An antibody Fv against a MIP18 family-like domain from Campylobacter

A glutamate, set in a loop between a proline and an isoleucine, was the most distinctive residue of the site on the target, a MIP18 family-like domain-containing protein from Campylobacter. Nearby lay a helix bearing two leucines, a tryptophan and further glutamates. All structures and binding effects described here came from computation rather than measurement.

The target sequence was: MIDKIYNELSKVVDPEIGFDIVSLGLIYDVKMQGDKAIVTMTFSTKSCPLHELILEWVQNAVQNVAKECEINLVWEPAWDISMAKEEVRNQLR

The starting Fv, numbered sequentially along each chain, was: VH: EVQLVQSGAEVKKPGSSVKVSCKASGGSIRNFAISWVRQAPGQGLEWMGVIILLMDRIDYAQKFQGRVTITADESTSTAYMELSSLRSEDTAVYYCARGKSFAFLISFSYWGQGTLVTVSS VL: NFMLTQPHSVSESPGKTVTISCTRSSGSITSAYVQWYQQRPGSAPTTVIYRNSNRPSGVPDRFSGSIDSSSNSASLTISGLKTEDEADYYCQSADLRKFIYVFGGGTKLTVL

This is the structural model for those sequences.
């Protein structure tokens, strides 16, 4: 189940950066609580008008494979580029 | 560096179809969101649709739904727009366009040179 | 769906300042970014403003973009107007919930 959720989350693309949110390191944790997936995640900046849209995309993607989705949006630890996969870091230089 | 190079001008008869190509450079077309925008003589810009391979999405403007087909070929880094059942009103310059990093789905940062399609009897 | 409304034309003398408005018909102008494109006759559009107020490299700082939430509009301001600024200008925004992109009707800028 967790692997299926990460596969679905990999289809969610940051509309500004143009990489998926898993490769960017924006997903901090995924766990199941019964039939509910709990996704702990962040964003690269606090001041983007598209955050609510991305959260909707995350919820929809997770609910393709889980009955319910709860998003735990956190700002600690603060995201930085070192959290992204090496391939993504290389393309953003 | 980043270039979108489109196929040449075409003259078409009413009722036929046209397929315009857009070859992209500067990376894999999988990492691009390619939109098609047209402009009739003396008129404004009109968005037709987008293909986003990274998200497995193709979306069309309602006006063109059922007449437009947008495709891409990753092996040649080429996007295509096909418009069927052509009318004289479809005479226009057709552009492909894409966003760049930090404006991926936001803006049209790079534009092709345009392809004039003339529909006449 | 929403529309973006621009004045059909504007004109002003060299050295002066012009402002081109872009008013959104439904939903908030602040719910998405606004871009501005310049198009000279016979050429493809080029970006002069993206993400409301950012200038691409090579665009002079006399071009600026702003958002006014109270009038539900965006504005392109060109100061120190030059004859080379004579062109058509389009605003653009999107509804990314529906993956719909919208252009304004365009504004012809004449530099007298």
């Amino acid at each position: 189940m967790i692997d299926k959720i990460y596969n679905e989350l990999s289809k969610v693309v940051d509309p500004e950066i143009g990489f998926d949110i898993v490769s960017l390191g924006l997903i901090y944790d995924v766990k199941m609580q019964g039939d509910k997936a709990i996704v702990t995640m962040t964003f690269s900046t606090k001041s983007c008008p598209l955050h609510e849209l991305i959260l909707e995309w995350v919820q929809n993607a997770v609910q393709n494979v889980a009955k319910e989705c709860e998003i735990n949006l956190v700002w600690e630890p603060a995201w930085d580029i070192s959290m992204a996969k090496e391939e993504v870091r290389n393309q953003l230089r | 560096e980043v270039q979108l190079v489109q196929s040449g001008a075409e003259v078409k008869k009413p009722g036929s179809s046209v397929k315009v190509s857009c070859k992209a450079s500067g990376g894999s077309i999988r990492n691009f969101a390619i939109s098609w925008v047209r402009q009739a003589p003396g008129q404004g810009l009109e968005w037709m649709g987008v293909i986003i391979l990274l998200m497995d999405r193709i979306d069309y403007a309602q006006k063109f739904q059922g007449r437009v087909t947008i495709t891409a070929d990753e092996s040649t880094s080429t996007a295509y727009m096909e418009l069927s059942s052509l009318r004289s009103e479809d005479t226009a310059v057709y552009y492909c366009a894409r966003g760049k990093s930090f404006a991926f789905l936001i803006s049209f940062s790079y534009w092709g040179q345009g392809t004039l399609v003339t529909v006449s009897s | 769906n929403f529309m973006l409304t621009q004045p059909h034309s504007v004109s002003e003398s060299p050295g002066k300042t012009v402002t081109i408005s872009c008013t959104r018909s439904s939903g908030s102008i602040t719910s998405a970014y606004v871009q501005w494109y310049q198009q000279r006759p016979g050429s493809a559009p080029t970006t002069v403003i993206y993400r409301n107020s950012n200038r691409p490299s090579g665009v002079p700082d006399r071009f600026s973009g702003s958002i006014d939430s109270s009038s539900n509009s965006a504005s392109l301001t060109i100061s120190g107007l030059k004859t080379e600024d004579e062109a058509d200008y389009y605003c653009q925004s999107a509804d990314l919930r529906k993956f719909i992109y919208v252009f304004g009707g365009g504004t012809k800028l004449t530099v007298l």

In this Fv, CDR-H3 formed backbone hydrogen bonds with target Pro15 and Glu16, CDR-H2 covered target Val13, and the light chain reached across to the helix. Each design was compared with the baseline, meaning the best design up to that point, initially the starting Fv.

The first design carried heavy-chain Lys100→Tyr in CDR-H3, where the lysine only grazed target Glu16. Under this variant, interaction with the target was predicted to be essentially unaffected, and lysine was kept. Tyrosine was equally peripheral, which probably explained why exchanging a charge for a ring mattered little.

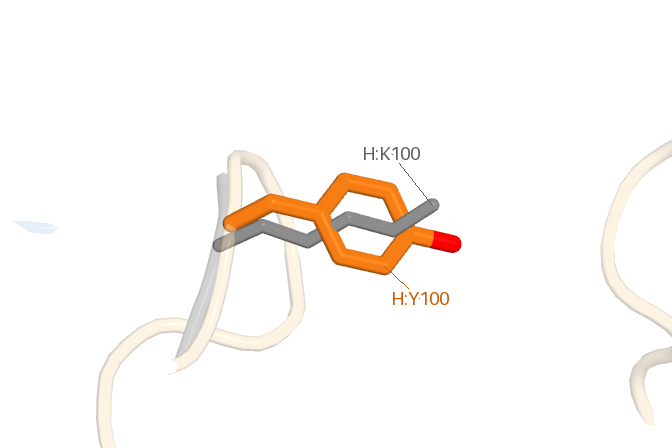
Heavy-chain Lys100→Tyr, with the old side chain gray and the new one orange; target residues, blue in close-ups, were here too distant to draw. Throughout, dashed lines are the polar contacts of just the one model drawn; the text goes by what most predictions agree on, which may be fewer bonds.

Heavy-chain Phe104→Asn altered a CDR-H3 residue that lay against target Val13 and Gly18 and formed backbone hydrogen bonds with target Pro15 and Glu16. Predicted binding after the edit was reduced. The variant could not be placed reliably on the target, so its contacts were unknown. The short amide may have given up the ring's packing without reaching a substitute partner.

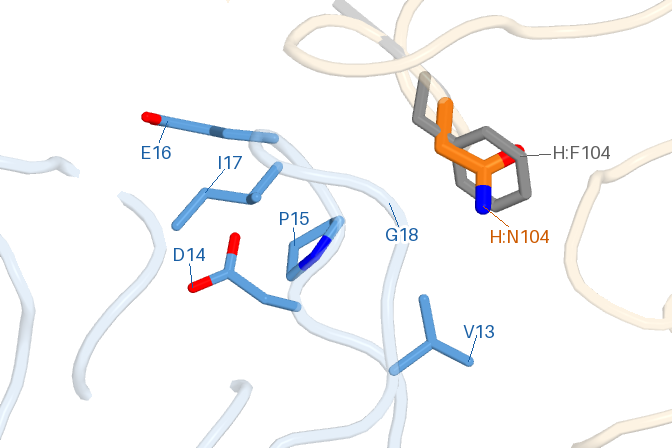
Heavy-chain Phe104→Asn beside the target loop from Val13 to Gly18.

Heavy-chain Met55→Phe replaced a CDR-H2 methionine that rested on target Val13 and Trp57. With phenylalanine in place, the modelled binder fell far short of the baseline. No dependable binding arrangement emerged. A rigid ring plausibly could not settle where the flexible methionine had, although both are hydrophobic.

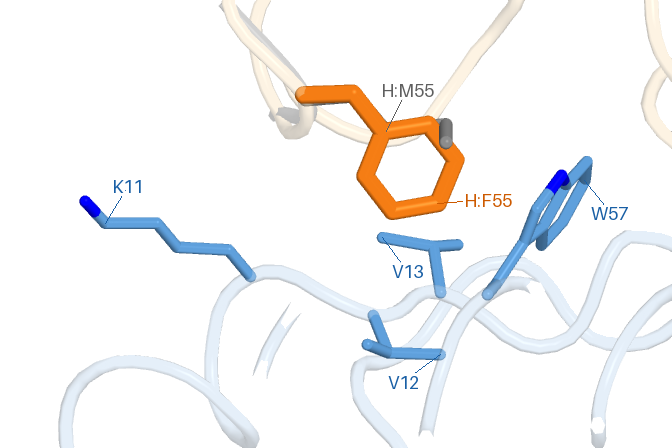
Heavy-chain Met55→Phe, overlaid on the earlier design's pose, with target Lys11, Val12, Val13 and Trp57.

Heavy-chain Phe104→Pro returned to the CDR-H3 residue that ran along the target loop from Val13 to Gly18. Under this variant, interaction was predicted to be disfavoured. The geometry of the complex was uncertain, but proline lacks a backbone amide hydrogen and restricts the chain, and either property could have disturbed the pairing of the two loops.

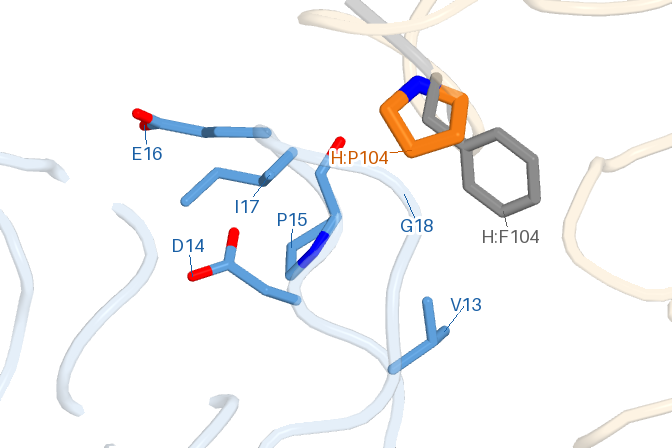
Heavy-chain Phe104→Pro with target residues Val13 through Gly18.

Light-chain Ser31→Trp enlarged a CDR-L1 residue at the fringe of target Pro49 and Leu50. Computed binding after the edit was about the same, and serine stayed. Tryptophan also merely brushed those residues, suggesting that its bulk lay mostly outside the interface.

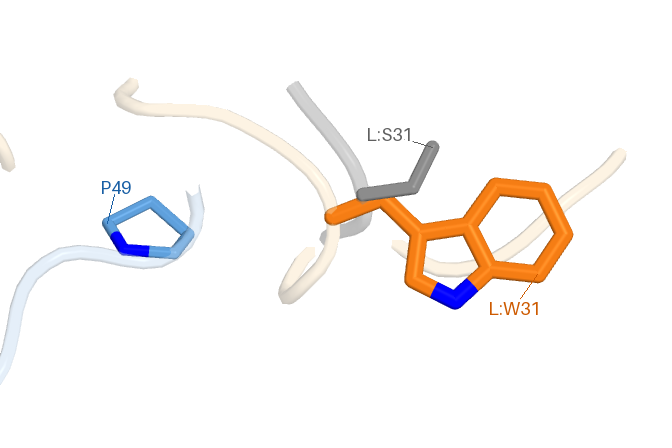
Light-chain Ser31→Trp near target Pro49.

Light-chain Leu96→Asn changed a CDR-L3 residue in marginal contact with target Pro15, Leu53 and Trp57. With asparagine in place, the binder was predicted to underperform the baseline by a wide margin. Its position on the target was unresolved. A polar amide was probably ill suited to these nonpolar neighbours, however slight the leucine's contacts had seemed.

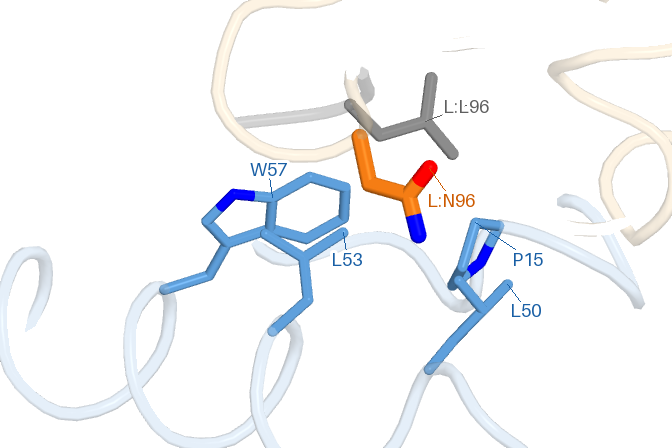
Light-chain Leu96→Asn, overlaid on the earlier design's pose, with target Pro15, Leu50, Leu53 and Trp57.

Light-chain Arg97→Lys exchanged a CDR-L3 arginine that leaned on target Leu53 and formed a salt bridge with target Glu56. Under this variant, the modelled interaction was strongly disfavoured. No reliable complex was obtained. Positive charge alone was apparently insufficient, perhaps because lysine lacks arginine's reach and its flat, multiply hydrogen-bonding guanidinium group.

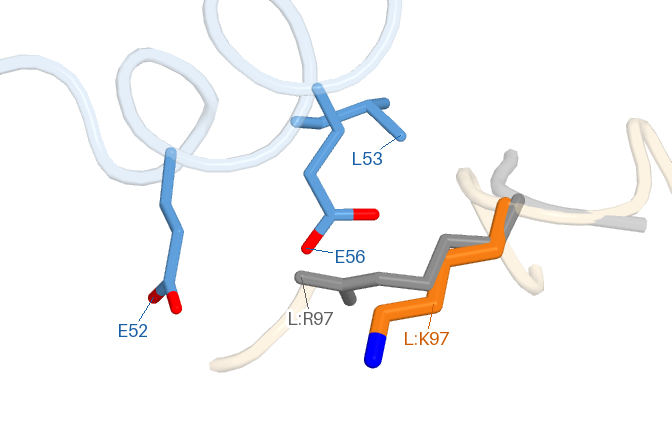
Light-chain Arg97→Lys, overlaid on the earlier design's pose, with target Glu52, Leu53 and Glu56.

Light-chain Tyr33→Ile replaced a CDR-L1 tyrosine that hydrogen-bonded to target Glu16 and pressed against it and target Pro49 and Leu50. Binding after the edit was predicted to weaken. The new contacts could not be assigned with confidence, but isoleucine has neither hydroxyl nor ring and presumably could not bridge loop and helix in the same way.

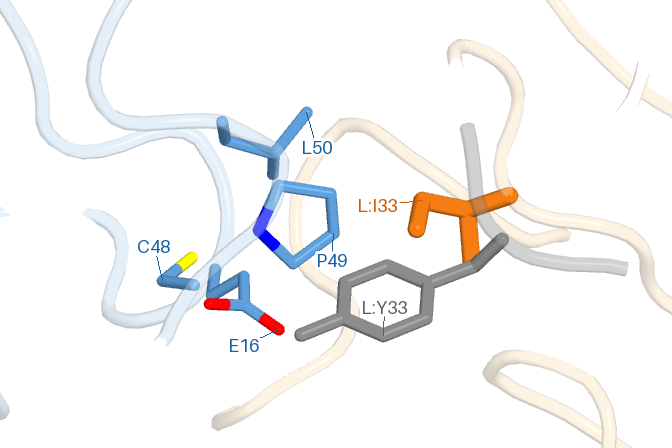
Light-chain Tyr33→Ile with target Glu16, Cys48, Pro49 and Leu50.

Heavy-chain Asn31→Ser shortened a CDR-H1 residue that scarcely reached target Gln91. With serine in place, the modelled binder appeared to match the baseline, which remained the starting Fv. Contact with Gln91 stayed faint, consistent with a position outside the main site.

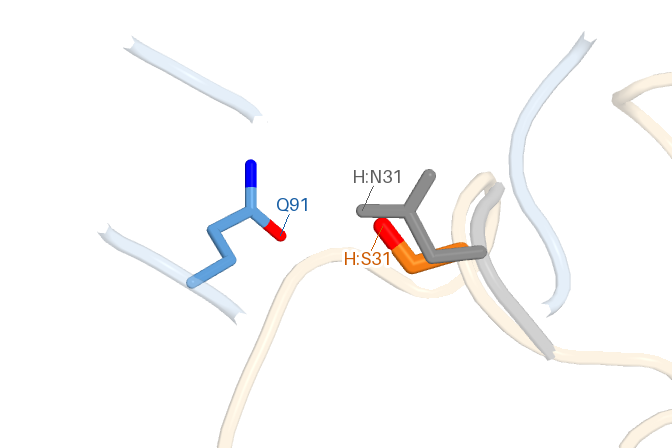
Heavy-chain Asn31→Ser near target Gln91.

Light-chain Arg97→Ser put a small, neutral residue where arginine had engaged target Leu53 and Glu56. Under this variant, interaction was predicted to be heavily disfavoured. The binder again lacked a trustworthy placement. Taken with the lysine result, this suggested that the position depended on arginine's particular combination of shape and charge.

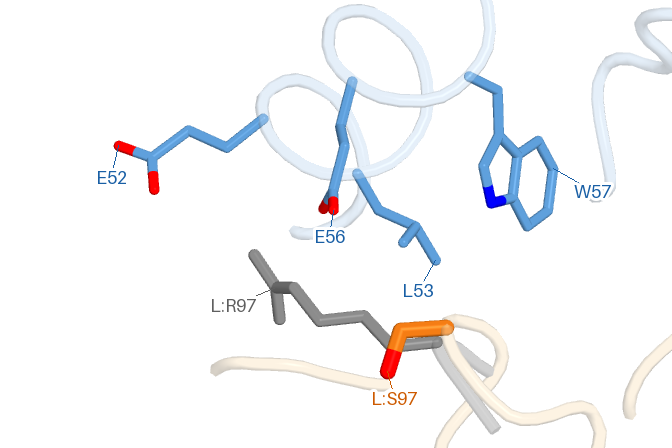
Light-chain Arg97→Ser with target Glu52, Leu53, Glu56 and Trp57.

Heavy-chain Phe102→Gly removed the side chain of a CDR-H3 residue that lay on target Ile17 and shared a backbone hydrogen bond with target Glu16. Predicted binding after the edit was improved, and this design became the baseline. Glycine lost the packing but kept the backbone bond, while heavy-chain Ser101 gained a hydrogen bond to the backbone of target Ile17. Added flexibility may have let CDR-H3 follow the target loop more closely.

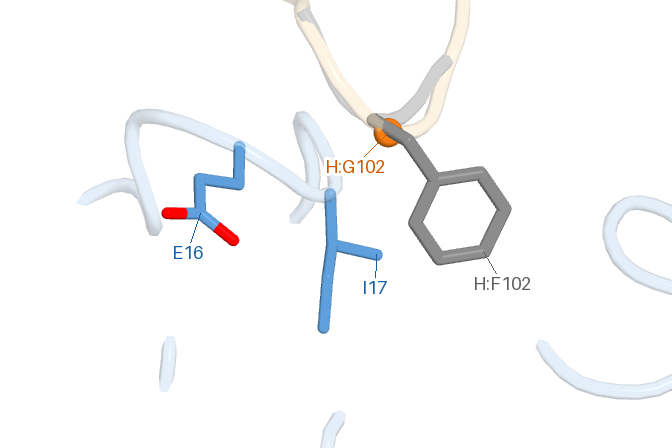
Heavy-chain Phe102→Gly with target Glu16 and Ile17.

On that background, light-chain Ala32→Phe enlarged a CDR-L1 residue that only skimmed target Pro49. With phenylalanine in place, the binder was predicted to outbind the baseline, and the edit was carried forward. The ring settled against target Leu50, probably covering hydrophobic surface beyond alanine's reach.

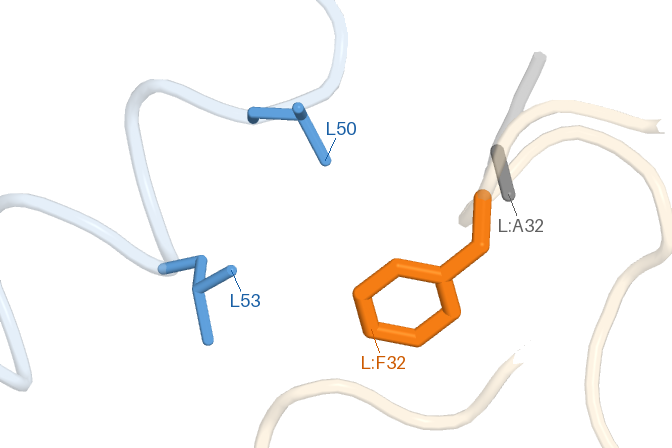
Light-chain Ala32→Phe with target Leu50 and Leu53.

Light-chain Leu96→Val shortened the CDR-L3 leucine, which in this baseline sat against target Leu53. Under this variant, the computed interaction was strongly disfavoured. Valine touched target Leu50, Leu53 and Trp57, but heavy-chain Ile106 lost its packing against target Pro15. The shorter, beta-branched residue may have shifted the Fv, although the contacts did not explain so large a decline.

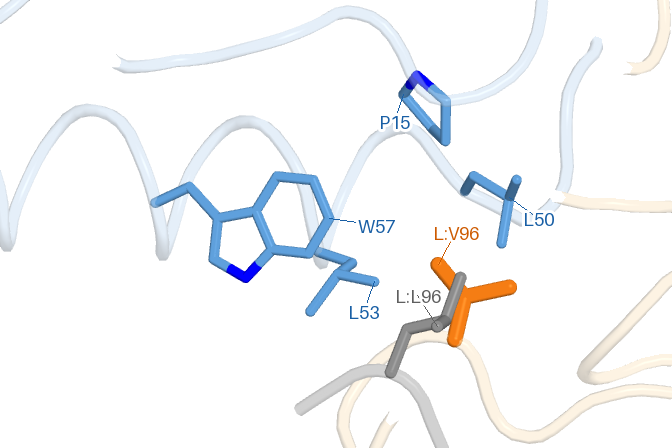
Light-chain Leu96→Val with target Pro15, Leu50, Leu53 and Trp57.

Light-chain Leu96→Trp placed a much larger residue at the same contact with target Leu53. Modelled binding after the edit was reduced, so leucine remained. Tryptophan met target Leu50 and Leu53, but heavy-chain Ser101 lost its bond to target Ile17, heavy-chain Ile106 left target Pro15, and light-chain Phe32 left target Leu50. The indole seemed to fit only at the expense of contacts elsewhere.

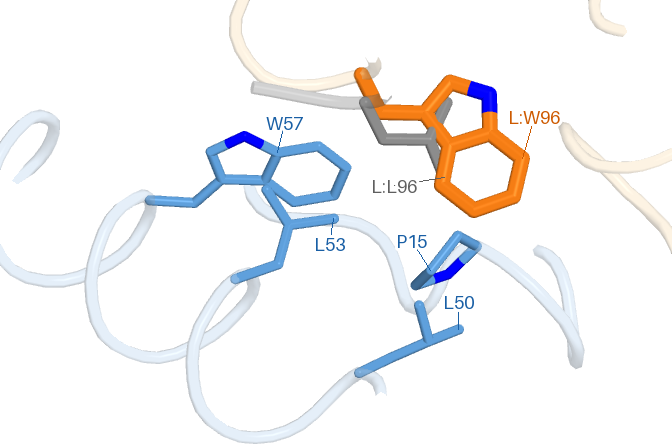
Light-chain Leu96→Trp with target Pro15, Leu50, Leu53 and Trp57.

Heavy-chain Phe104→Gln replaced the CDR-H3 residue that still covered target Val13 and Gly18 and paired with the backbone of target Pro15 and Glu16. With glutamine in place, the binder was predicted to outbind the baseline, and the edit was kept. In place of the old contacts, glutamine lay against target Glu16 and hydrogen-bonded to its backbone. Heavy-chain Gly102 and Ala103 lost their backbone bonds to that glutamate, and Ala103 paired with target Gly18 instead. Being one methylene longer than asparagine, glutamine may have reached a partner that the shorter amide could not. Asparagine, however, had been tried before the other retained edits, so the background could also have mattered.

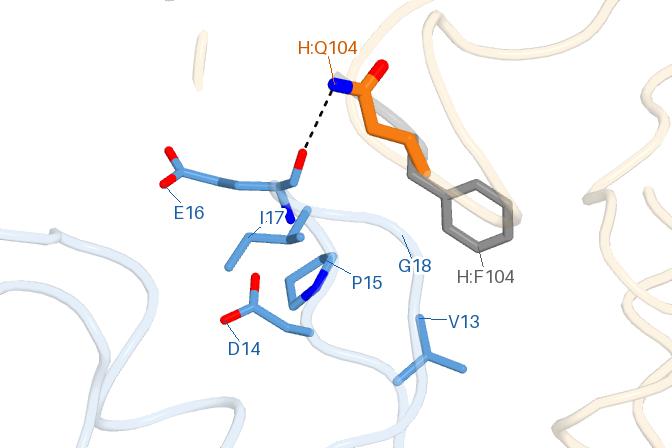
Heavy-chain Phe104→Gln beside the target loop from Val13 to Gly18.

The best design overall combined heavy-chain Phe102→Gly/Phe104→Gln with light-chain Ala32→Phe and was predicted to bind far better than the starting Fv. Its confidently modelled interface also included a salt bridge between heavy-chain Asp56 and target Lys11, which could not be traced to any single edit.

Its sequence was: VH: EVQLVQSGAEVKKPGSSVKVSCKASGGSIRNFAISWVRQAPGQGLEWMGVIILLMDRIDYAQKFQGRVTITADESTSTAYMELSSLRSEDTAVYYCARGKSGAQLISFSYWGQGTLVTVSS VL: NFMLTQPHSVSESPGKTVTISCTRSSGSITSFYVQWYQQRPGSAPTTVIYRNSNRPSGVPDRFSGSIDSSSNSASLTISGLKTEDEADYYCQSADLRKFIYVFGGGTKLTVL

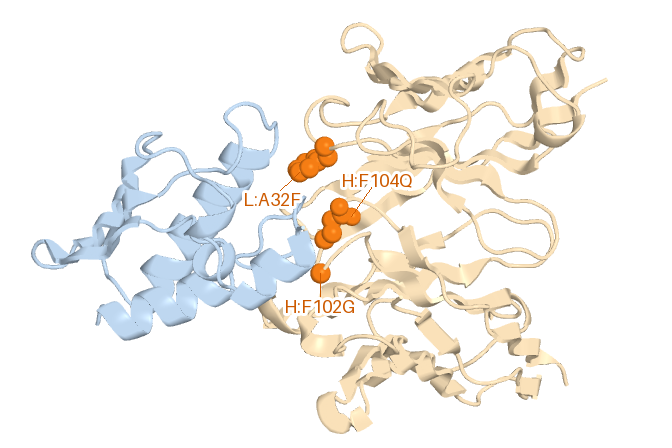
The whole final complex, with the target pale blue, the binder pale orange and side chains that differ from the start as orange spheres.

At the target loop, the predictions favoured a CDR-H3 that hydrogen-bonded to the backbone from Pro15 to Gly18, using heavy-chain Ser101, Ala103, Gln104 and Leu105, with glycine at position 102. Heavy-chain Ile106 and the hydroxyl-bearing ring of light-chain Tyr33 lay against target Glu16, while heavy-chain Leu54 and flexible Met55 covered target Val13. Along the helix, they favoured an aromatic residue at light-chain 32 against target Leu50, leucine at light-chain 96 against target Leu53, and arginine at light-chain 97 opposite target Glu56, with the unvaried light-chain Phe99 on target Trp57.

The predictions disfavoured a rigid ring at heavy-chain 55, proline or asparagine at heavy-chain 104, isoleucine at light-chain 33, lysine or serine at light-chain 97, and polar, smaller or bulkier replacements at light-chain 96. Edits at the rim, at heavy-chain 31 and 100 and light-chain 31, offered no predicted advantage.